Side-chain replacements in a minibinder against an NlpC/P60 protein

The target is an NlpC/P60 domain-containing protein from Verrucomicrobiales.

Target sequence: MALASSCARHGVSPRVSSSRATLVHGRASAPWDAPPAVRRAISAANRIQGKPYKWGGGHARLNDWGYDCSGATSYVLRNAGLIQGQMPSRGFLRYGRRGHGDWITVCAQNGHVFLLIAGLRFDTQGKYRQDGPRWRAYPRSTRGYVLRHPPGL

Starting binder sequence: QDEKYYKQNLKDLRKILGDKLFKEFMKAYKKSGIKKKYPKSGRALNDYARKEKMKNPKYRDLFQ

The two are predicted to dock like this:
């Protein structure tokens, strides 16, 4: 939305107007108009989809057998070229630009972080022992989270 | 390959905790009896580590 002022003709300006990813059997497909970094993020998330929750997972090694919340988030963003290295949940509190992104939002607080990517949630926190990095169909409130996004996404 | 996961978990926990806390953690793990019941099990070690992180204040804020 480089034309935010042009949207004023209707008095409504949805800043997020990108196509949404589709999710089938735990695997997300990027929409046709997804920028390259978003495609890489979705592909990375798919590669770790369904792995177990592992305390410290993804921090000592990028390719791990399990991930915690910030390790999974770091895995996805690093493989997308949107961060270097790894960081804990609190590190994402100041990442990028403030607010909801057009394509990627990092939802961070002390103790937890998750991603919104092209309309889908990628989160290590689940229900009934389904912890670990996974595309999650059920919604999660962002109340209490600081929202951050990569510049331009 | 649960034994491979066990060896990786030990290396990763040592890096996360540092030498002093890692020694304390492993002493408690051994005392728990889980190591004896499930020797060289990466899943058993990980499950124990998750539980201890959640309930022990000295670990609670490390890497989440």
């Amino acid at each position: 939305m480089a034309l935010a002022s042009s949207c004023a003709r209707h008095g409504v300006s949805p800043r997020v107007s990108s196509s949404r990813a589709t999710l089938v059997h735990g695997r997300a497909s990027a929409p046709w108009d997804a920028p390259p970094a978003v495609r890489r993020a979705i592909s990375a998330a798919n590669r770790i989809q369904g792995k177990p929750y592992k305390w410290g997972g993804g921090h000592a090694r990028l390719n791990d057998w399990g991930y915690d919340c910030s390790g999974a988030t770091s895995y996805v963003l690093r493989n997308a070229g949107l961060i270097q290295g790894q960081m804990p949940s609190r590190g994402f509190l100041r990442y990028g630009r403030r607010g909801h992104g057009d394509w990627i939002t990092v939802c961070a607080q002390n103790g937890h972080v998750f991603l919104l990517i092209a309309g889908l949630r990628f989160d290590t926190q689940g229900k009934y022992r389904q912890d670990g990095p996974r595309w999650r169909a059920y919604p999660r409130s962002t109340r209490g989270y600081v929202l951050r996004h990569p510049p331009g996404l | 390959q649960d034994e491979k996961y066990y060896k990786q978990n030990l290396k990763d926990l040592r890096k996360i905790l540092g030498d002093k806390l890692f020694k304390e953690f492993m002493k408690a793990y051994k005392k728990s009896g889980i190591k004896k019941k499930y020797p060289k099990s990466g899943r058993a070690l990980n499950d124990y580590a998750r539980k201890e992180k959640m309930k022990n204040p000295k670990y609670r804020d490390l890497f989440q």

All structures here are computed, and each effect reflects how a prediction model rates the interface rather than any measurement.

The first mutant carries Asn46→Asp, in the binder's third helix. Asn46 hydrogen-bonds to the backbone of target Tyr53 and rests against target Lys54 and Trp65. The mutant comes out behind in the prediction, with no reliable pose, so the template (the best design so far) remains the starting binder. Aspartate has nearly the same shape but cannot donate a hydrogen bond, which may be what the target backbone needs.

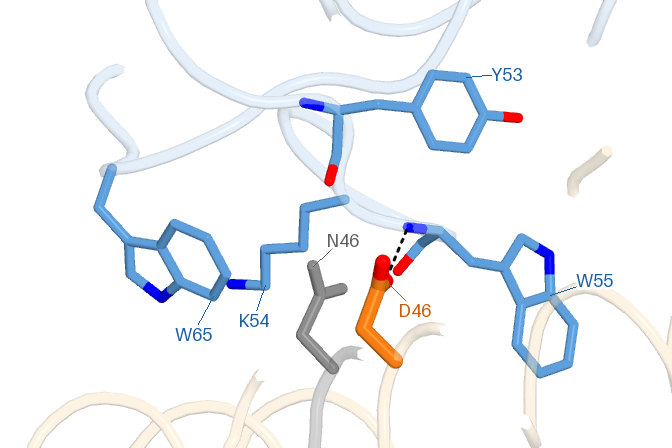
Asn46→Asp near target Tyr53, Lys54, Trp55 and Trp65, with the old side chain in gray, the new one in orange and target residues in blue. In every panel, a dashed line is a polar contact in that particular model; the discussion ignores those that don't recur across predictions.

Asn46→Gly removes that same side chain, with its bond to target Tyr53, altogether. Predicted binding is much weaker, and again the model cannot place the binder with confidence. The loss of both bonding and packing is a likely cause, and glycine may also loosen the helix.

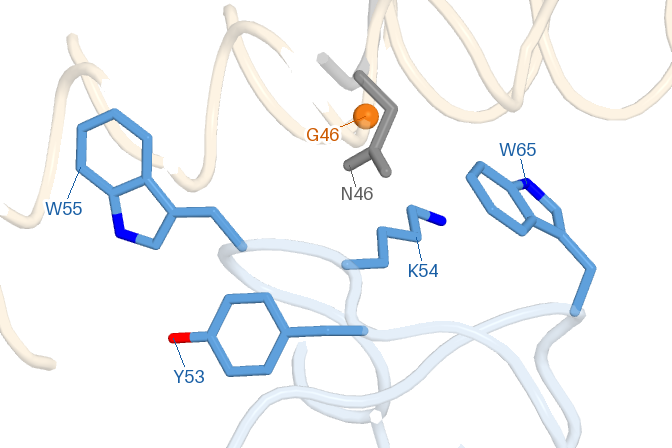
Asn46→Gly beside target Tyr53, Lys54, Trp55 and Trp65.

In the binder's first helix, Tyr5→Leu replaces a ring that lies against target Trp65. The replacement is predicted to be harmless, though it brings no gain and is not kept. Leucine still touches Trp65, suggesting that this contact does not require an aromatic partner.

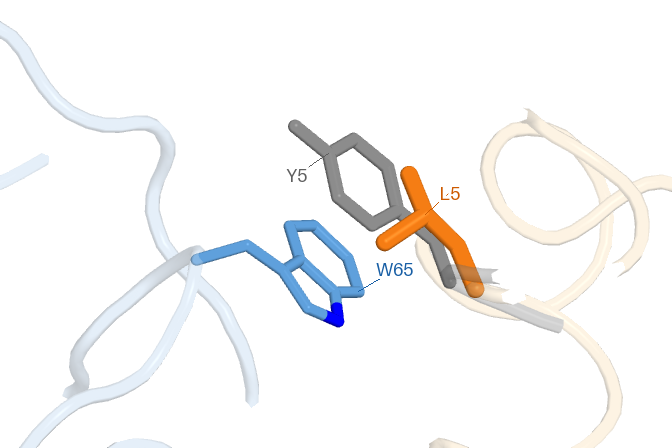
Tyr5→Leu next to target Trp65.

Lys53→Arg alters a third-helix residue that leans on target Trp55. The mutant comes out about level with the template, which stays in place. Arginine keeps the contact and adds hydrogen bonds to target Tyr53 and the backbone of target Gly111, while binder Phe25 now reaches Trp55. More contacts do not necessarily improve a prediction, perhaps because polar groups must give up water to make them.

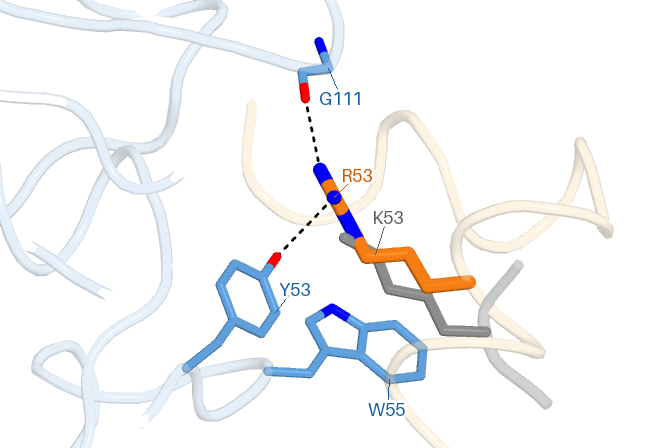
Lys53→Arg with target Tyr53, Trp55 and Gly111.

One turn earlier in that helix, Arg50 packs against target Tyr53 and forms a salt bridge with target Asp131. With Arg50→Lys, predicted binding is essentially unchanged, and the template keeps its arginine. Lysine preserves both interactions, so either long, positive side chain seems to serve.

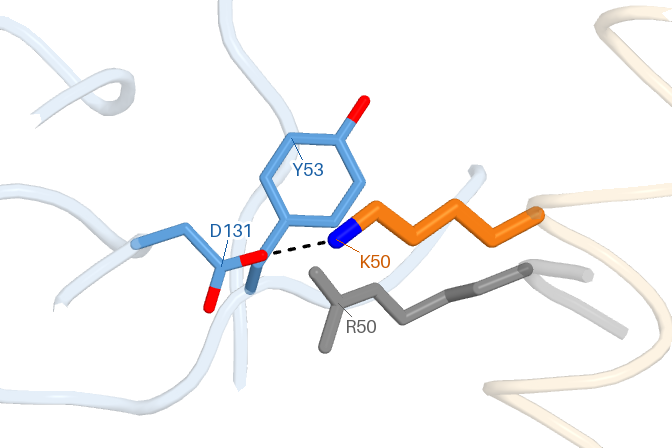
Arg50→Lys with target Tyr53 and Asp131.

Asn9→Ser shortens a first-helix residue that both touches and hydrogen-bonds to target Trp65. This mutant is a better predicted binder and becomes the template. Serine only grazes target Lys54 and Trp65. Elsewhere, binder Ile16 trades target Gly56 for Trp55, the backbone of binder Gln64 gains a bond to target Ser70, and that of binder Leu62 loses one to Trp55. The smaller residue may let the binder settle differently, but the contacts offer no clear explanation.

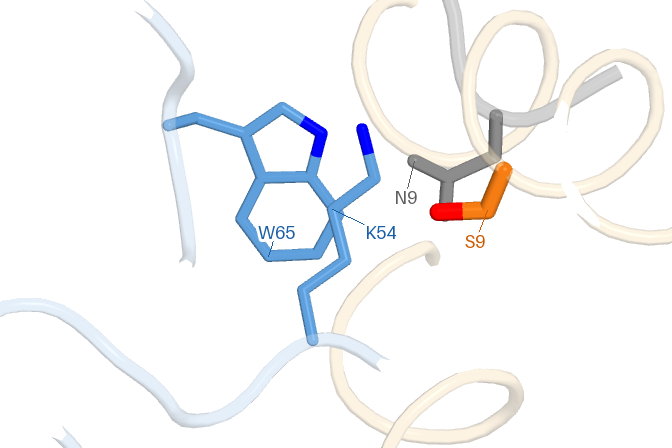
Asn9→Ser near target Lys54 and Trp65.

Gln64→Leu changes the binder's C-terminal residue, which bonds through its backbone to target Ser70 and Ser89 and sits against target Gly111. The mutant is predicted to bind more weakly and is set aside. Leucine retains the Ser89 and Gly111 contacts, but the Ser70 bond disappears, and neighboring binder Phe63 loses its hold on target Trp55 and Pro88. The cost may come from a disturbed tail backbone.

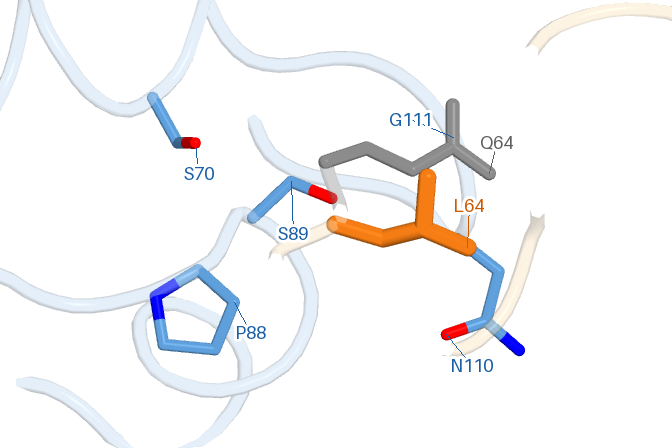
Gln64→Leu among target Ser70, Pro88, Ser89, Asn110 and Gly111.

Gln64→Phe puts an aromatic ring at the same position, where the template meets target Ser70, Ser89 and Gly111. The replacement is predicted to be harmful, so glutamine stays. Phenylalanine lies against target Trp55 and makes none of the former contacts, while binder Asn46 loses its bond to target Tyr53. On this template, the new packing apparently fails to repay the lost hydrogen bonds.

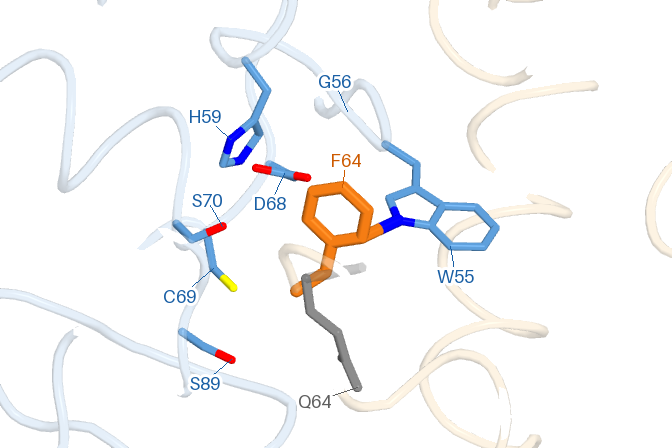
Gln64→Phe with target Trp55, Gly56, His59, Asp68, Cys69, Ser70 and Ser89.

The next mutant combines Lys53→Ser, Met54→Lys, Phe63→Ile and Gln64→Leu. In the third helix, binder Lys53 touches target Trp55, and Met54 has no persistent target contact. Phe63, in the fourth helix, packs against target Gly56, His59 and Pro88 and bonds through its backbone to Trp55, while Gln64 holds target Ser70, Ser89 and Gly111. The combination comes out ahead in the prediction, and all four replacements enter the template.

Binder Ser53 now hydrogen-bonds to target Trp55, while the new lysine at 54 stays out of the interface. Ile63 packs against target Trp55 and His59 and takes over the backbone bond to Ser70. Leu64 touches target Trp55, Asp68 and Gly111 and keeps a backbone bond to Ser89. A closer fit around Trp55 is a plausible reason, but no single replacement can be credited. Gln64→Leu was unfavorable alone, a reminder that a replacement may behave differently among new neighbors.

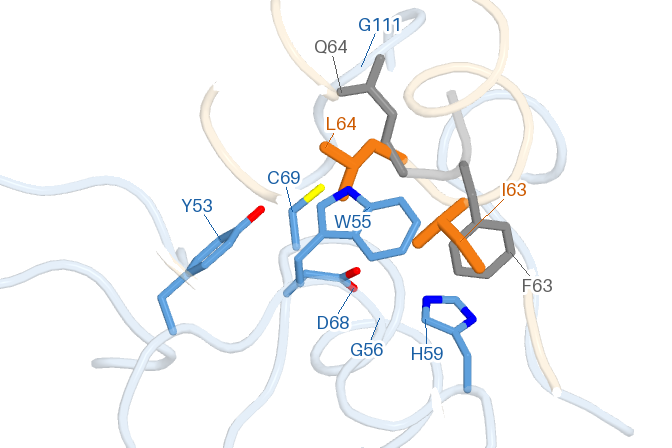
Gln64→Leu and Phe63→Ile with target Tyr53, Trp55, Gly56, His59, Asp68, Cys69 and Gly111.

Asn46→Asp is tried again on this template, where the asparagine bonds to the backbone of both target Tyr53 and Trp55 and touches target Lys54. The mutant is a much poorer predicted binder and is dropped. The binder shifts position, and aspartate merely rests against Trp55, with both bonds gone. As before, the missing hydrogen-bond donor is a likely cause.

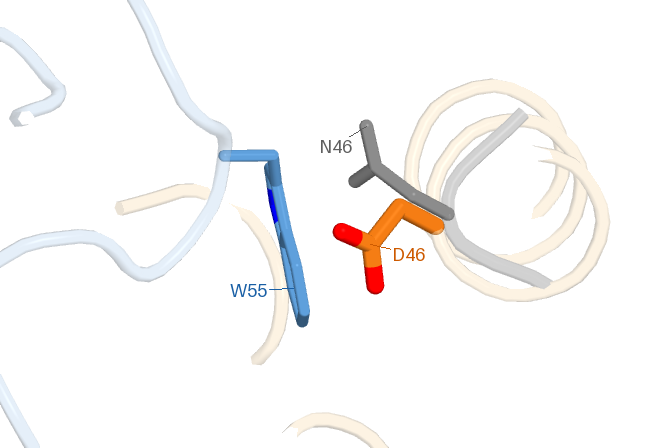
Asn46→Asp beside target Trp55, with the old binder laid onto the new pose.

Asp12→Gln removes a charge from the first helix. Asp12 forms salt bridges with target Lys54 and Arg61 and touches target Ala60, although the like-charged target Asp64 is close by. The mutant falls far behind in the prediction, and the template stands. In a shifted pose, glutamine touches target Trp55, and binder Gln8, Lys15 and Ile16 each lose a contact. The salt bridges probably position this helix and matter more than any repulsion from Asp64.

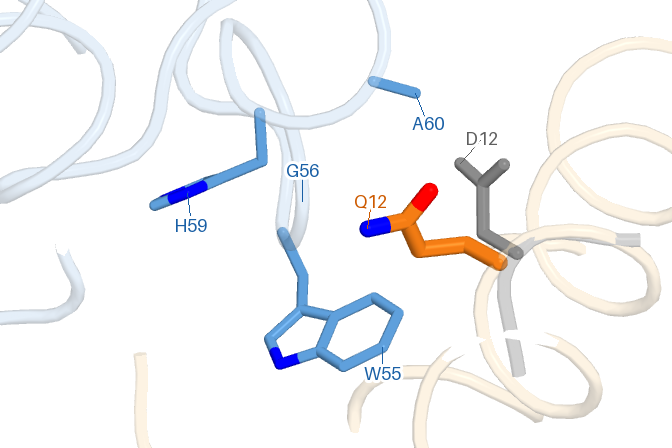
Asp12→Gln with target Trp55, Gly56, His59 and Ala60, the old binder laid onto the new pose.

Another mutant joins Asp12→Ala, Leu17→Tyr, Ile63→Val and Leu64→Pro. Asp12 supplies the salt bridges just described, the other three residues all touch target Trp55, and the backbones of Ile63 and Leu64 bond to target Ser70 and Ser89, respectively. Predicted binding is far weaker, no dependable pose emerges, and none of the four is kept. Losing the charge at 12 could be enough, given the previous mutant, but proline also removes a backbone hydrogen-bond donor, and the effects cannot be separated.

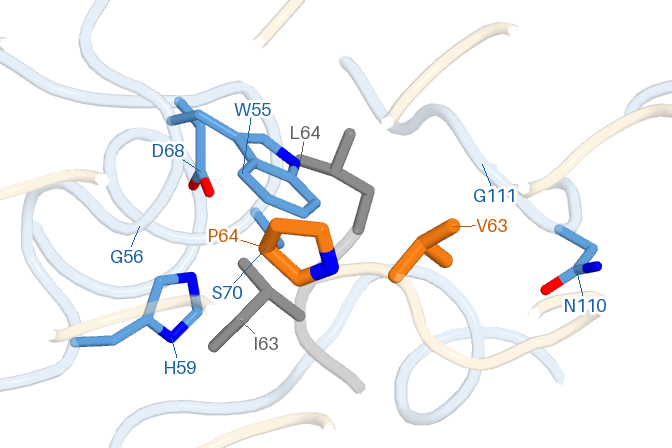
Leu64→Pro and Ile63→Val with target Trp55, Gly56, His59, Asp68, Ser70, Asn110 and Gly111.

Asp61→Thr affects a fourth-helix residue whose backbone hydrogen-bonds to target Arg90. The replacement is predicted to be neutral and is not adopted. Threonine makes the same bond, as is reasonable for an interaction that does not use the side chain.

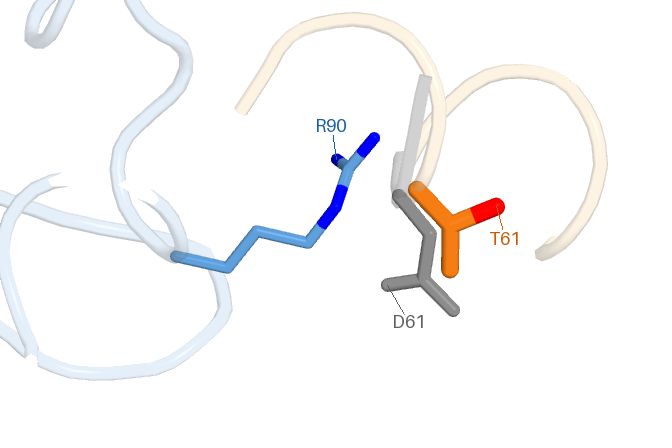
Asp61→Thr next to target Arg90.

Leu64→Tyr enlarges the terminal residue, now in contact with target Trp55, Asp68, Ser89 and Gly111. The mutant is predicted to bind about as tightly as the template, so leucine remains. Tyrosine keeps Gly111 and exchanges the other contacts for packing on target Cys69 and a hydrogen bond to target Tyr53. Gains and losses seem to balance, and the earlier phenylalanine result evidently does not rule out every ring here.

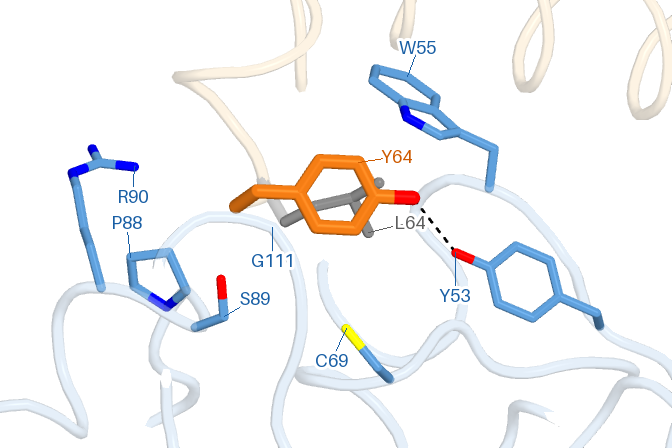
Leu64→Tyr among target Tyr53, Trp55, Cys69, Pro88, Ser89, Arg90 and Gly111.

Back in the first helix, Tyr5→Asp substitutes a short acid for the ring lying against target Trp65. The result is a poorer predicted binder, which is discarded. Aspartate still touches Trp65, but binder Lys15 loses target Ala60 and binder Leu64 loses its bond to target Ser89. Unlike tyrosine or leucine, aspartate offers little nonpolar surface, and its charge may sit poorly near the tryptophan ring and the adjacent target Asp64.

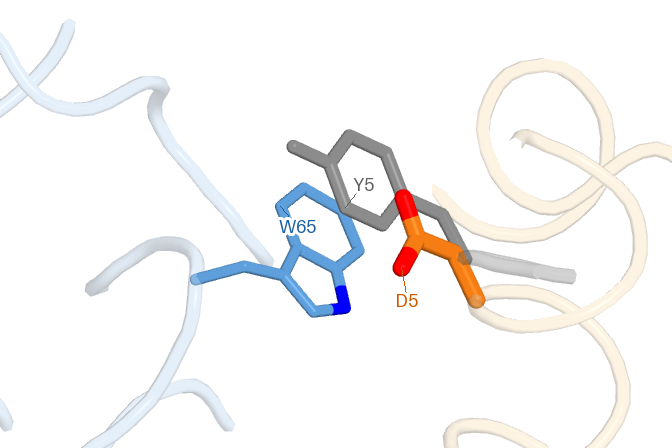
Tyr5→Asp next to target Trp65.

Asn46→Arg puts a long, positive side chain in place of the amide that bonds to the backbone of target Tyr53 and Trp55. The replacement is predicted to be very harmful, and the template is unchanged. Arginine keeps the Trp55 bond but not the one to Tyr53, and it brings its charge close to target Lys54. The pose moves, and binder Ile16, Leu17 and Arg50 lose packing contacts. Taken with aspartate and glycine, this suggests that the site needs a compact, neutral hydrogen-bond donor.

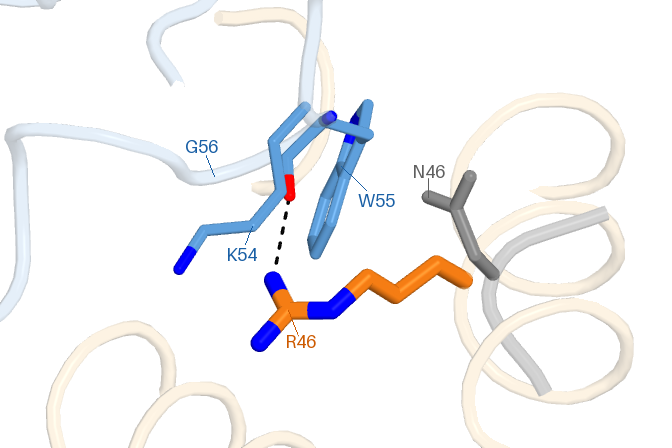
Asn46→Arg with target Lys54, Trp55 and Gly56, the old binder laid onto the new pose.

Tyr5→Arg places a positive charge where the tyrosine meets target Trp65. Predicted binding is stronger, and this mutant becomes the template. Arginine also packs against Trp65, while binder Leu17 loses touch with target Trp55, so the contacts alone do not explain the gain. A cation–π attraction to the tryptophan, or a better match to nearby negative charge, would fit the order seen here: arginine ahead, leucine level with tyrosine, and aspartate behind.

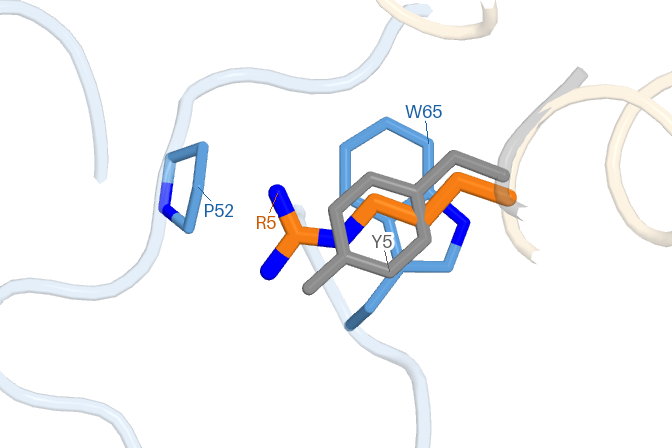
Tyr5→Arg with target Pro52 and Trp65.

Ala49→Gly removes a methyl group that presses against target Trp55 from the binder's third helix. The mutant is predicted to bind much more tightly and takes over as the template. The backbone of Gly49 now hydrogen-bonds to Trp55, and binder Leu64 gives up its Trp55 contact while gaining a backbone bond to target Ser70. Glycine usually destabilizes a helix, but here it probably lets the tryptophan come close enough to bond with the main chain.

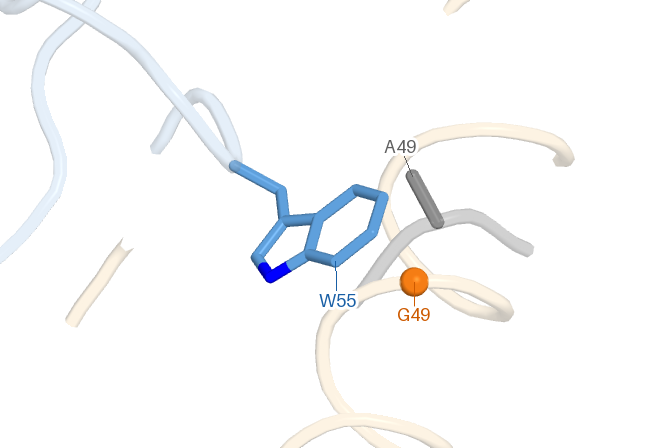
Ala49→Gly beside target Trp55.

That mutant is the best design overall. It carries Tyr5→Arg, Asn9→Ser, Ala49→Gly, Lys53→Ser, Met54→Lys, Phe63→Ile and Gln64→Leu, and it comes out far ahead of the starting binder in the prediction, with a confidently modelled interface.

Final binder sequence: QDEKRYKQSLKDLRKILGDKLFKEFMKAYKKSGIKKKYPKSGRALNDYGRKESKKNPKYRDLIL

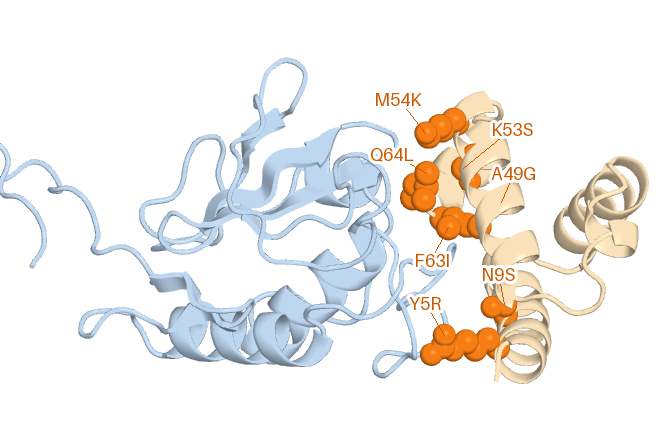
The whole final complex, with the target in pale blue, the binder in pale orange and the side chains that differ from the start as orange spheres.

The predictions favor a binder built around the target loop that holds Tyr53, Lys54 and Trp55. Target Trp55 is surrounded by binder Leu13, Phe25, Arg50, Tyr59 and Ile63, with hydrogen bonds from Gly49 and Ser53. Glycine is preferred to alanine at binder position 49, while the serine at 53 was tested only in combination. Binder position 46 calls for asparagine to bond with the loop's backbone, and position 12 for an acid to pair with target Lys54 and Arg61.

Around this center, the predictions favor arginine at binder position 5 against target Trp65, a small serine at 9, and arginine or lysine at 50 facing target Asp131. At the tail, they favor Ile63 with leucine or tyrosine at 64, and the best design bonds to target Ser70 and Ser89 through its backbone there. The changes to avoid are aspartate, glycine or arginine at binder position 46, loss of the charge at 12, aspartate at 5, and leucine or phenylalanine at 64 when the rest of the original tail and third helix is left unchanged.